Our target today is a serine protease from Pseudomonas, a member of a family of enzymes that cut other proteins; the chain shown may be only one domain of it.

Here is the target's sequence: MGSAVQWNEDFAVTVKHIPYLSGAVFKGKADVQFFRHKASSVPAWRGYTPGEELTSVGFNSLYMSVKGTGLALPAMVRLDVKEGNVLYGTHNGALAKGMSGGPVFSADGKVVGINVAFLTRDDVSRLKRQDLLDQPRVSIFLPYAEINREWSRYQASITPTVPPTTKLASR

The site is a patch built mostly from strands and the loops between them. It includes the strand from Gly2 to Gln6, the stretch around Phe35 to Ser41, the segment from Val57 to Ser65, and Pro103 with Phe105. Much of it is greasy or aromatic, with exposed backbone and a histidine, His37, near the middle.

The binder is a 72-residue miniprotein that meets this patch with strands, a connecting loop and a helix.

This is the binder we start from: MKRYRLKIYRRGKNVFLELYSEDGTLLMIHPIPRDSSARRKVRRLARFLKKAFKESGNEVEVIDELDSDYSQ

Structure prediction before any mutation:
């Protein structure tokens, strides 16, 4: 099971591995997909800063993960060389199964990314990221900048008369 | 002390739970496969969520539209 976040008035975004959502209009190189979903009010999105407080929200089968607060870590990780240069953000807040695709909130209430997974100590060792072994918990999220890059690729592939999205390139 | 809304409705192959902030922003979408037990599962999940939010100092209003005109 997984969640999604509203991206704009006509589309929502989630991780690619949620099998219950048919009709994705675009599946990215990263663990991300977009599907049609209309909403009149959309959360504000922004990039994240290492060290800031992040809160993950989602539904799991036990509803025990209503709040998973922690700090954005400076480390970024590549999960799969087939994704090219995609880098995932990390945070040390709790993440439960079923929260994948759900929002990662900054303290100011903006969405800075979507949750992907948590890393076991075996995962950290396999990724050769010994700098993460000091953390009691490492969770992976796809940051706004990567989601926006994938959205721009989608837009470029279907709508040549619409300029690519340039928001937050100046951050 | 925030007041959220959890909207429950049927669309296509799914039952959706949607979490809204106090100002009406759609914060999270949770699709559940539409099968013979979906109504019971969704209503149980909503009750647990409301309880958990209340224990955290937040209110959740559940807006259950499973019996309404959303027929897709």
């Amino acid at each position: 099971m997984g969640s999604a976040v509203q991206w704009n008035e006509d589309f929502a975004v989630t991780v690619k591995h949620i099998p219950y959502l048919s009709g994705a209009v675009f599946k990215g190189k990263a663990d991300v997909q977009f599907f049609r979903h209309k909403a009149s009010s959309v959360p504000a999105w922004r990039g994240y800063t290492p060290g800031e407080e992040l809160t993950s929200v989602g539904f799991n089968s036990l509803y025990m993960s209503v709040k998973g607060t922690g700090l954005a870590l400076p480390a970024m990780v590549r999960l799969d060389v087939k994704e090219g240069n995609v880098l995932y953000g990390t945070h040390n807040g709790a993440l439960a199964k079923g929260m994948s695709g759900g929002p990662v909130f900054s303290a100011d209430g903006k969405v800075v990314g979507i949750n992907v997974a948590f890393l076991t100590r075996d995962d950290v060792s396999r990724l050769k990221r010994q700098d993460l072994l000091d953390q009691p918990r490492v969770s992976i999220f796809l940051p706004y900048a990567e989601i926006n890059r994938e959205w721009s690729r989608y837009q470029a592939s279907i709508t040549p008369t619409v300029p690519p999205t340039t928001k937050l390139a100046s951050r | 002390m925030k007041r959220y809304r959890l909207k429950i409705y049927r669309r296509g192959k799914n039952v959706f739970l949607e979490l809204y902030s106090e100002d009406g922003t759609l914060l999270m979408i949770h699709p559940i496969p539409r099968d013979s037990s979906a109504r019971r599962k969704v209503r149980r999940l909503a009750r647990f969520l409301k309880k958990a939010f209340k224990e955290s100092g937040n209110e959740v209003e559940v807006i259950d539209e499973l019996d309404s005109d959303y027929s897709q």

Please keep in mind that every structure and every change in binding I describe is a model's prediction, not a laboratory observation.

In the first round the mutations are E18R + I29K, both on binder strands. The double mutant should, by prediction, bind the target far less avidly than the best design so far, so the starting design stays. Before the change, Glu18 hydrogen-bonds to the target's His37, while Ile29 packs on Ala4 and His37 and pairs backbone to backbone with Ala4. Afterward the model can't place the complex with confidence, so there are no new contacts to trust. A likely reason is that two positive charges, one replacing a greasy side chain, suit this spot poorly, but we can't divide the blame.

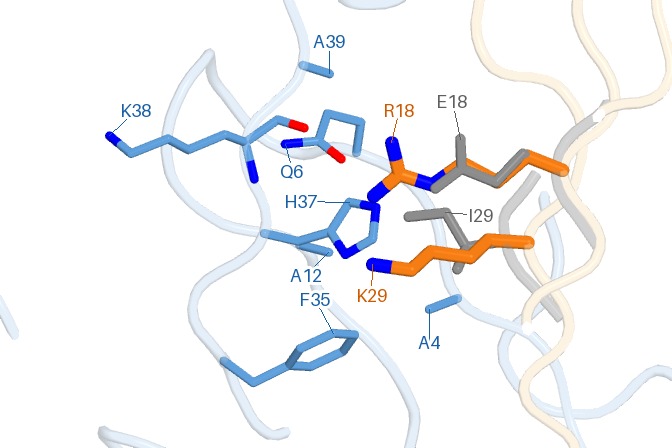
E18R + I29K laid onto the earlier design's pose, old side chains gray, new ones orange, and target residues in blue, including Ala4, Phe35 and His37. Here and below, any dashes link polar atoms that lie close in one sampled model; the text goes by what most predictions agree on, which may be fewer bonds.

The next round takes H30A + F48I, one on a strand and one on the helix. Binding to the target is predicted to be preserved, about level with the best design so far, which we keep. His30 hydrogen-bonds to Ser3 and to the backbone of Gly2, and packs on Gly2 and Phe59; Ala30 keeps only Phe59. On the helix, Phe48 has just a marginal contact with Tyr63, whereas Ile48 packs on Met64. Leu45, unchanged itself, loses Tyr63. Perhaps the helix contact offsets the lost histidine contacts, but the pair can't tell us.

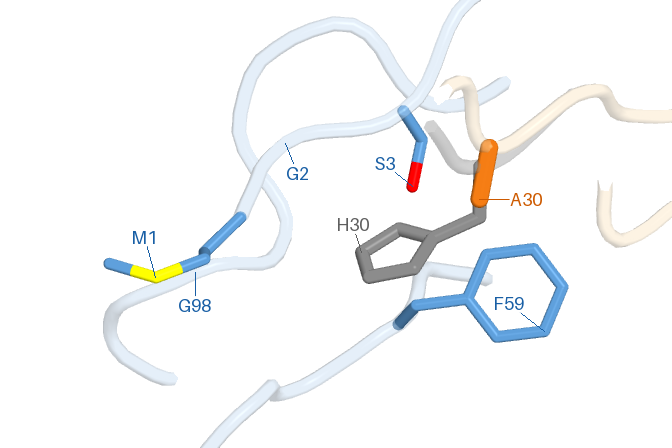
H30A, with the target's Gly2, Ser3 and Phe59 nearby.

Now K41H, alone on the helix. As a prediction, the target will find it an essentially unchanged partner, and the best design so far stays. Lys41 has no steady contact with the target. His41 hydrogen-bonds to Tyr63 and packs on it, as an aromatic ring plausibly can. Yet the predicted binding hardly moves, and the contacts don't say why.

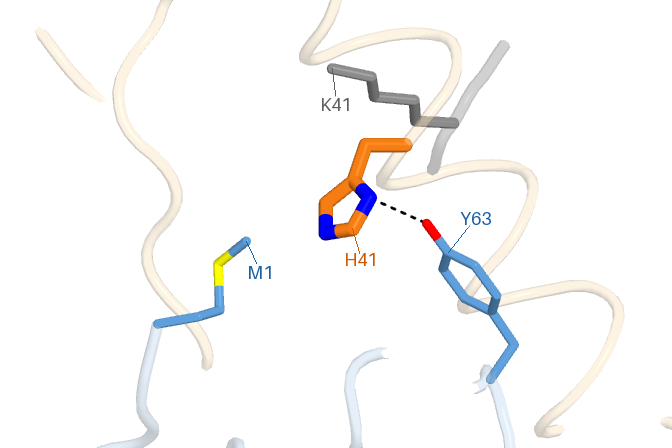
K41H, beside the target's Met1 and Tyr63.

We move to the loop with T25Q. The model classes this mutation as affinity-reducing, a plain step down, so it isn't carried forward. Thr25 hydrogen-bonds to the target's Ser41 and packs on Val42 and Pro43. Gln25 manages only a slight touch on Ser41, and the neighboring Leu26 loses its backbone hydrogen bond to Ser41. The longer, more flexible polar side chain probably fits this spot less well.

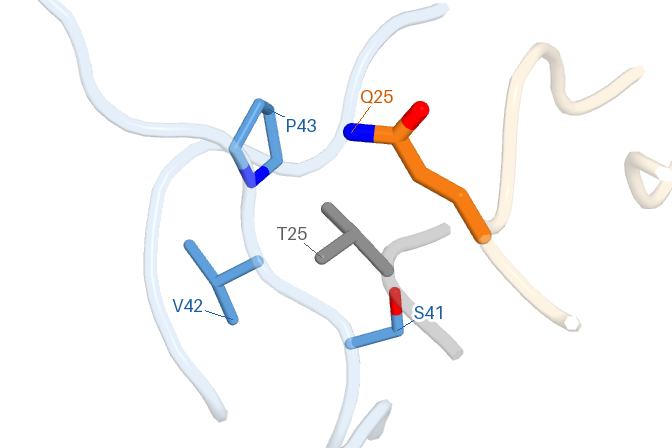
T25Q, with the target's Ser41, Val42 and Pro43.

Next come V15I + L26N. Together they appear inconsequential for predicted binding, and the best design so far is unchanged. Residue 15, on a strand, has no steady contact with the target either way. In the loop, Leu26 packs on Gln6 and Ala39 and shares a backbone hydrogen bond with Ser41. Asn26 keeps that bond but loses the packing. The polar side chain presumably gives up greasy contact, though at no visible cost in this pair.

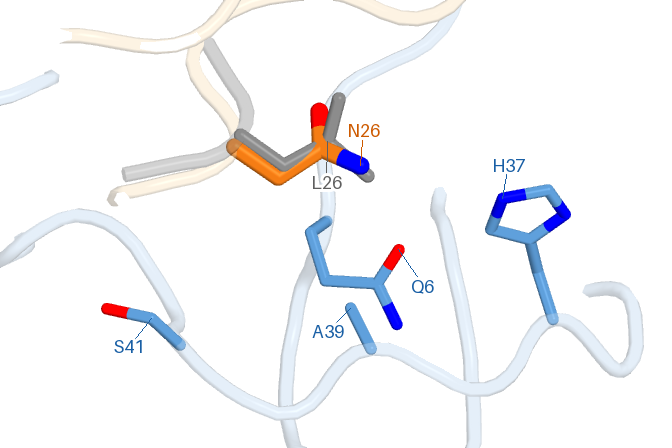
L26N, with the target's Gln6, Ala39 and Ser41.

The following round is a small trim, I29V. Binding under I29V is predicted to be impaired, plainly so, and isoleucine stays. The backbone pairing with the target's Ala4 survives, and so does packing on His37, but packing on Ala4 disappears. Valine is one carbon shorter than isoleucine, so the likeliest reading is that the side chain no longer fills the space beside Ala4.

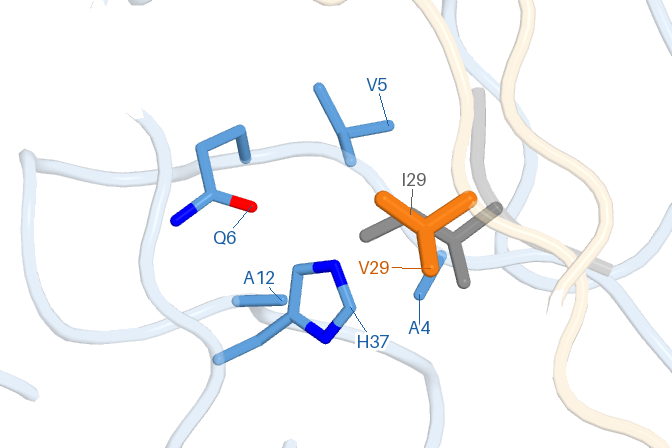
I29V, near the target's Ala4 and His37.

Now F16Q + M28A, both on strands. This double mutant should bind far less avidly than the best design so far, according to the model, and we set it aside. Phe16 packs on His37; Gln16 swaps that for a hydrogen bond to the same residue. Met28 packs on Ser3, Val57, Gly58, Phe59 and Pro103, and Ala28 keeps only Phe59. The lost bulk at position 28 is a plausible cause, but the change at 16 came with it, so neither can be singled out.

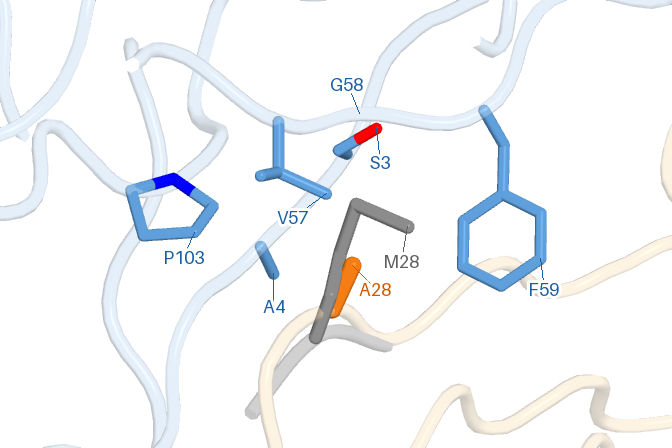
M28A, with the target's Val57, Phe59 and Pro103.

Then L26N + P31M, which returns to the loop and adds a strand position. If this pair is engineered into the binder, the model expects the target to find it a tighter partner, so it becomes the best design so far. Asn26 keeps its backbone hydrogen bond to Ser41 and its packing on Gln6, losing only Ala39. Pro31 packs on Leu21; Met31 instead pairs backbone to backbone with Gly2 and packs on Ser3. Elsewhere, Arg11 gains a hydrogen bond to the backbone of Arg36 and Arg44 packs on Tyr63, while Met28 lets go of Ser3. L26N was neutral alongside V15I, which makes P31M the likelier contributor, though it was never tried alone.

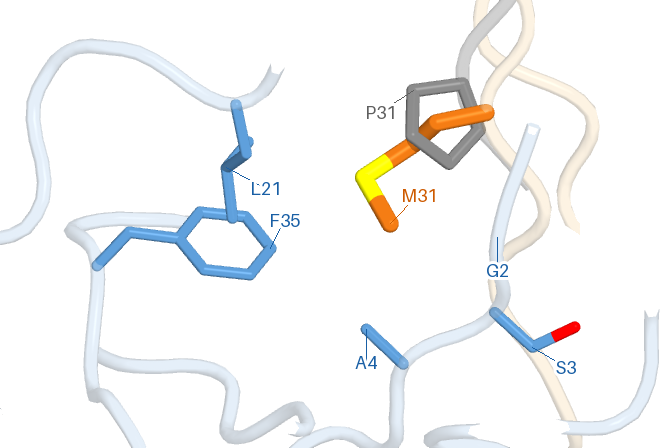
P31M, with the target's Gly2, Ser3 and Leu21.

On that new background we try E18I + F48V. The model calls the pair affinity-reducing, and it goes no further. Glu18's hydrogen bond to His37 is replaced by a faint touch from Ile18. On the helix, Phe48 packs on Met64, and Val48 reaches both Met64 and Ser65. Phe16 and Met31 gain Phe35, and Pro33 gains Tyr20, but Asn26 loses its backbone bond to Ser41, Met28 loses Phe59, and Lys41 loses its hydrogen bond to Tyr63. Losing polar contacts may outweigh the added greasy ones; the two mutations can't be separated.

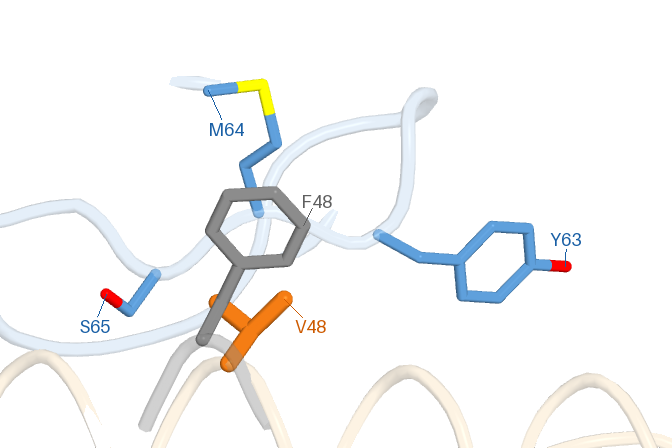
F48V, with the target's Tyr63, Met64 and Ser65.

Position 48 comes back, this time alone, as F48S. The mutation appears beneficial to predicted binding, a plain gain, and is carried forward. Phe48 packs on Met64. Ser48 still does, and its side chain also hydrogen-bonds to the backbone of Ser65. Phe16 picks up Phe35 as well. A small polar side chain seems to suit this spot because it can satisfy exposed backbone without losing Met64.

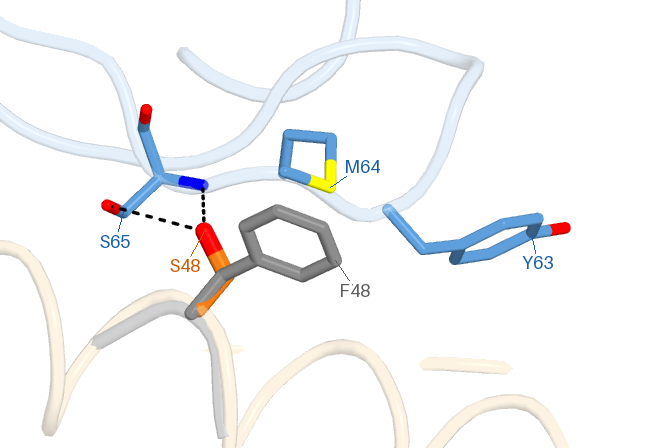
F48S, with the target's Met64 and Ser65.

Next is L45W + S48F, two larger aromatics on the helix. Binding is predicted to be badly impaired, and the best design so far stands. Trp45 keeps Leu45's contacts with Phe59 and Tyr63 and adds Met1 and Met64. Phe48 keeps Met64 but loses the hydrogen bond to Ser65. Leu17 gains Phe59 and Ile32 gains Met1, while Phe16 loses Phe35. So there is more packing, yet a much worse prediction. Crowding from the added bulk is possible, but the contacts alone don't show it.

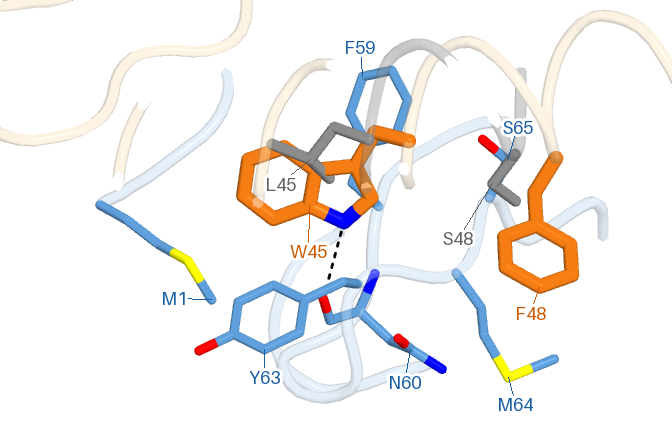
L45W + S48F, with the target's Met1, Phe59, Tyr63 and Met64.

Now G24H, in the loop. This mutant should bind the target just as the best design so far does, on the model's reckoning, and glycine stays. Gly24 only grazes Ser41, and so does His24. Phe16 loses its packing on Phe35, without visible cost. The new side chain probably does little because it finds no firm partner.

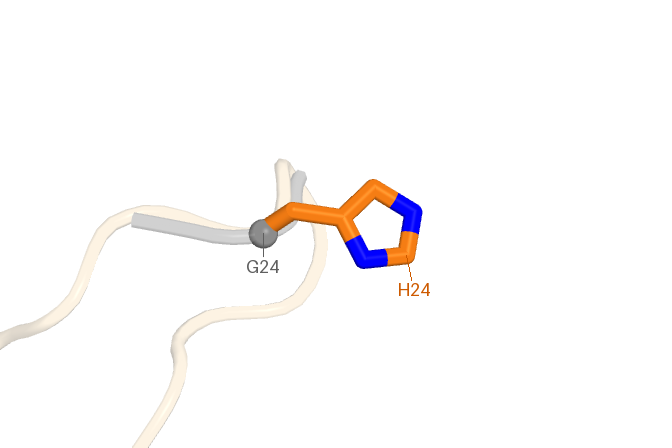
G24H, at a loop position with no target residue close enough to draw.

Back on the helix, we take K41L + R44V. The target is expected to find this a looser partner, so neither mutation is kept. In the current design Lys41 hydrogen-bonds to Tyr63 and packs on it; Leu41 only packs. Arg44 packs on Tyr63 and Met64, while Val44 scarcely reaches Tyr63. Phe16 also loses Phe35, and Met28 loses Phe59. Shorter reach at 44 and lost polarity at 41 both fit the result, and we can't rank them.

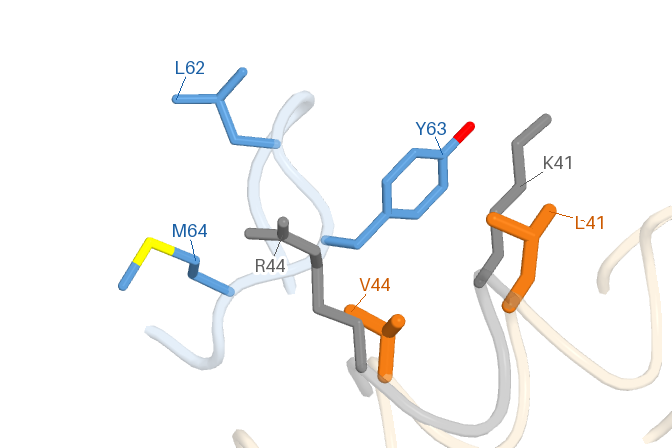
K41L + R44V, with the target's Tyr63 and Met64.

In the loop again, the round is T25V + N26P. The model classifies the pair as affinity-enhancing, and it becomes the best design so far. Thr25 gives up its hydrogen bond to Ser41, but Val25 keeps the packing on Pro43. Asn26 loses its backbone bond to Ser41, while Pro26 packs on Gln6, Ser41 and Pro43. Arg11 also packs on Ser22, and Lys13 on Tyr20. Compact greasy side chains seem to suit this stretch, perhaps helped by proline's rigidity, but the credit belongs to the pair.

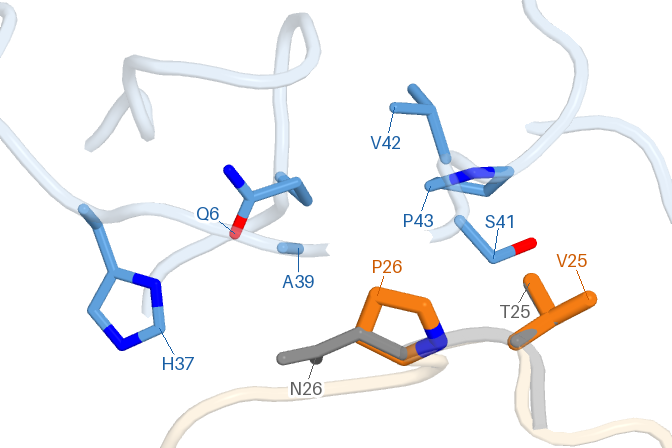
T25V + N26P, with the target's Gln6, Ser41 and Pro43.

Next, R44I + L45A on the helix. The pair appears inconsequential for predicted binding, and the best design so far is retained. Arg44 hydrogen-bonds to the backbone of Leu62 and packs on Tyr63 and Met64; Ile44 keeps only Tyr63. Leu45 packs on Phe59 and Tyr63, whereas Ala45 keeps Phe59 and gains a backbone hydrogen bond with Tyr63. Ile32 gains Tyr63, Pro33 gains Met1, Leu49 gains Ser65, and Met31 loses Ala4. The new contacts may make up for the lost ones.

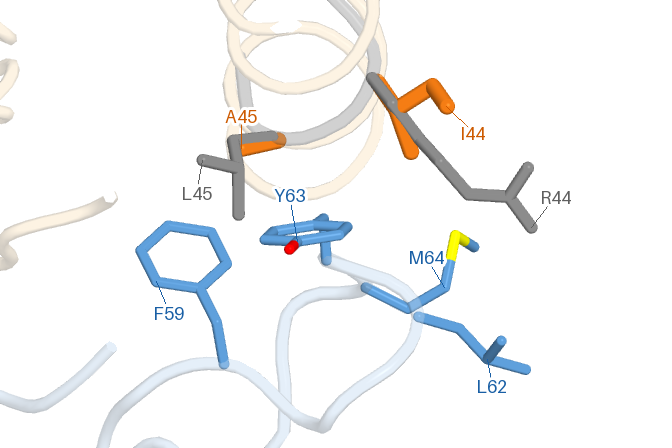
R44I + L45A, with the target's Phe59, Leu62, Tyr63 and Met64.

And then F16Y, a single mutation on a strand. Predicted binding is preserved, and phenylalanine stays. Phe16 packs on Phe35 and His37. Tyr16 only skims those two, along with Leu21 and Ser22. The weaker packing doesn't show up as weaker predicted binding, and the contacts don't explain why.

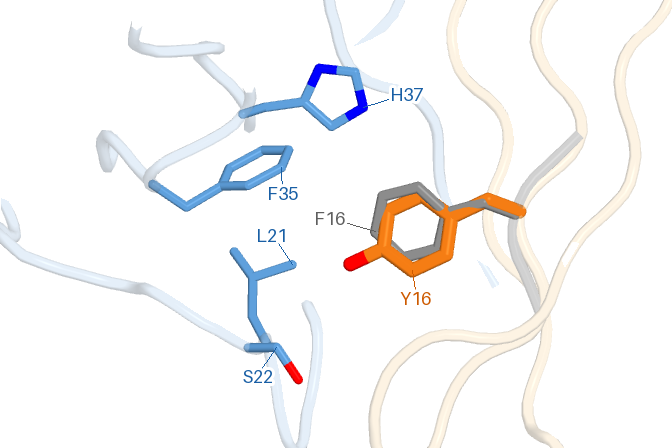
F16Y, with the target's Leu21, Ser22, Phe35 and His37.

That leaves the design with V25 and P26 as the overall best. It differs from the start by T25V, L26P, P31M and F48S, and is predicted to bind far better.

Its sequence is this: MKRYRLKIYRRGKNVFLELYSEDGVPLMIHMIPRDSSARRKVRRLARSLKKAFKESGNEVEVIDELDSDYSQ

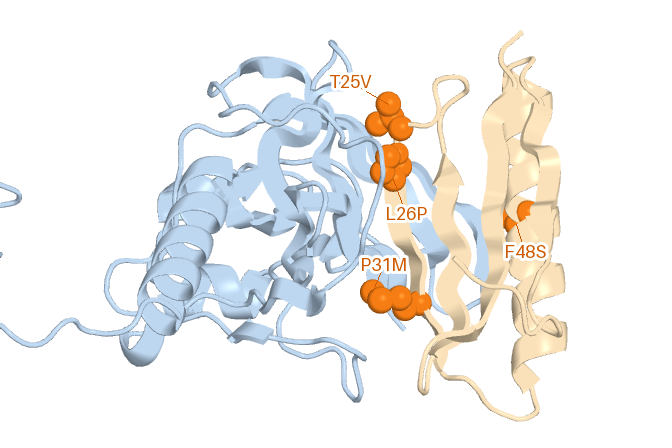
The whole complex, target in pale blue and binder in pale orange, with the side chains that differ from the start as orange spheres.

So what does this target want from a binder? The predictions favor a greasy strand center: isoleucine at 29, where even valine costs something beside Ala4, and probably methionine at 28, which reaches Val57, Phe59 and Pro103. At 31, methionine pairs with Gly2 and came in with a gain, though never on its own. In the loop, they favor valine at 25 with proline at 26, tested only as a pair, and they disfavor glutamine at 25.

On the helix, the clearest lesson is serine at 48, small enough to pack on Met64 and polar enough to reach the backbone of Ser65. Positions 41, 44 and 45 meet the surface around Tyr63, but look more forgiving: histidine at 41 is neutral, and so is R44I with L45A, even though K41L with R44V is not. Glutamate at 18 is worth keeping opposite His37, since both rounds that replaced it came out worse, each with a second mutation present. Position 16 accepts phenylalanine or tyrosine.

What to avoid, on these predictions, is positive charge placed at 18 and 29 together, and extra aromatic bulk at 45 and 48 together. And counting contacts isn't enough: several rounds gain them without any gain in predicted binding.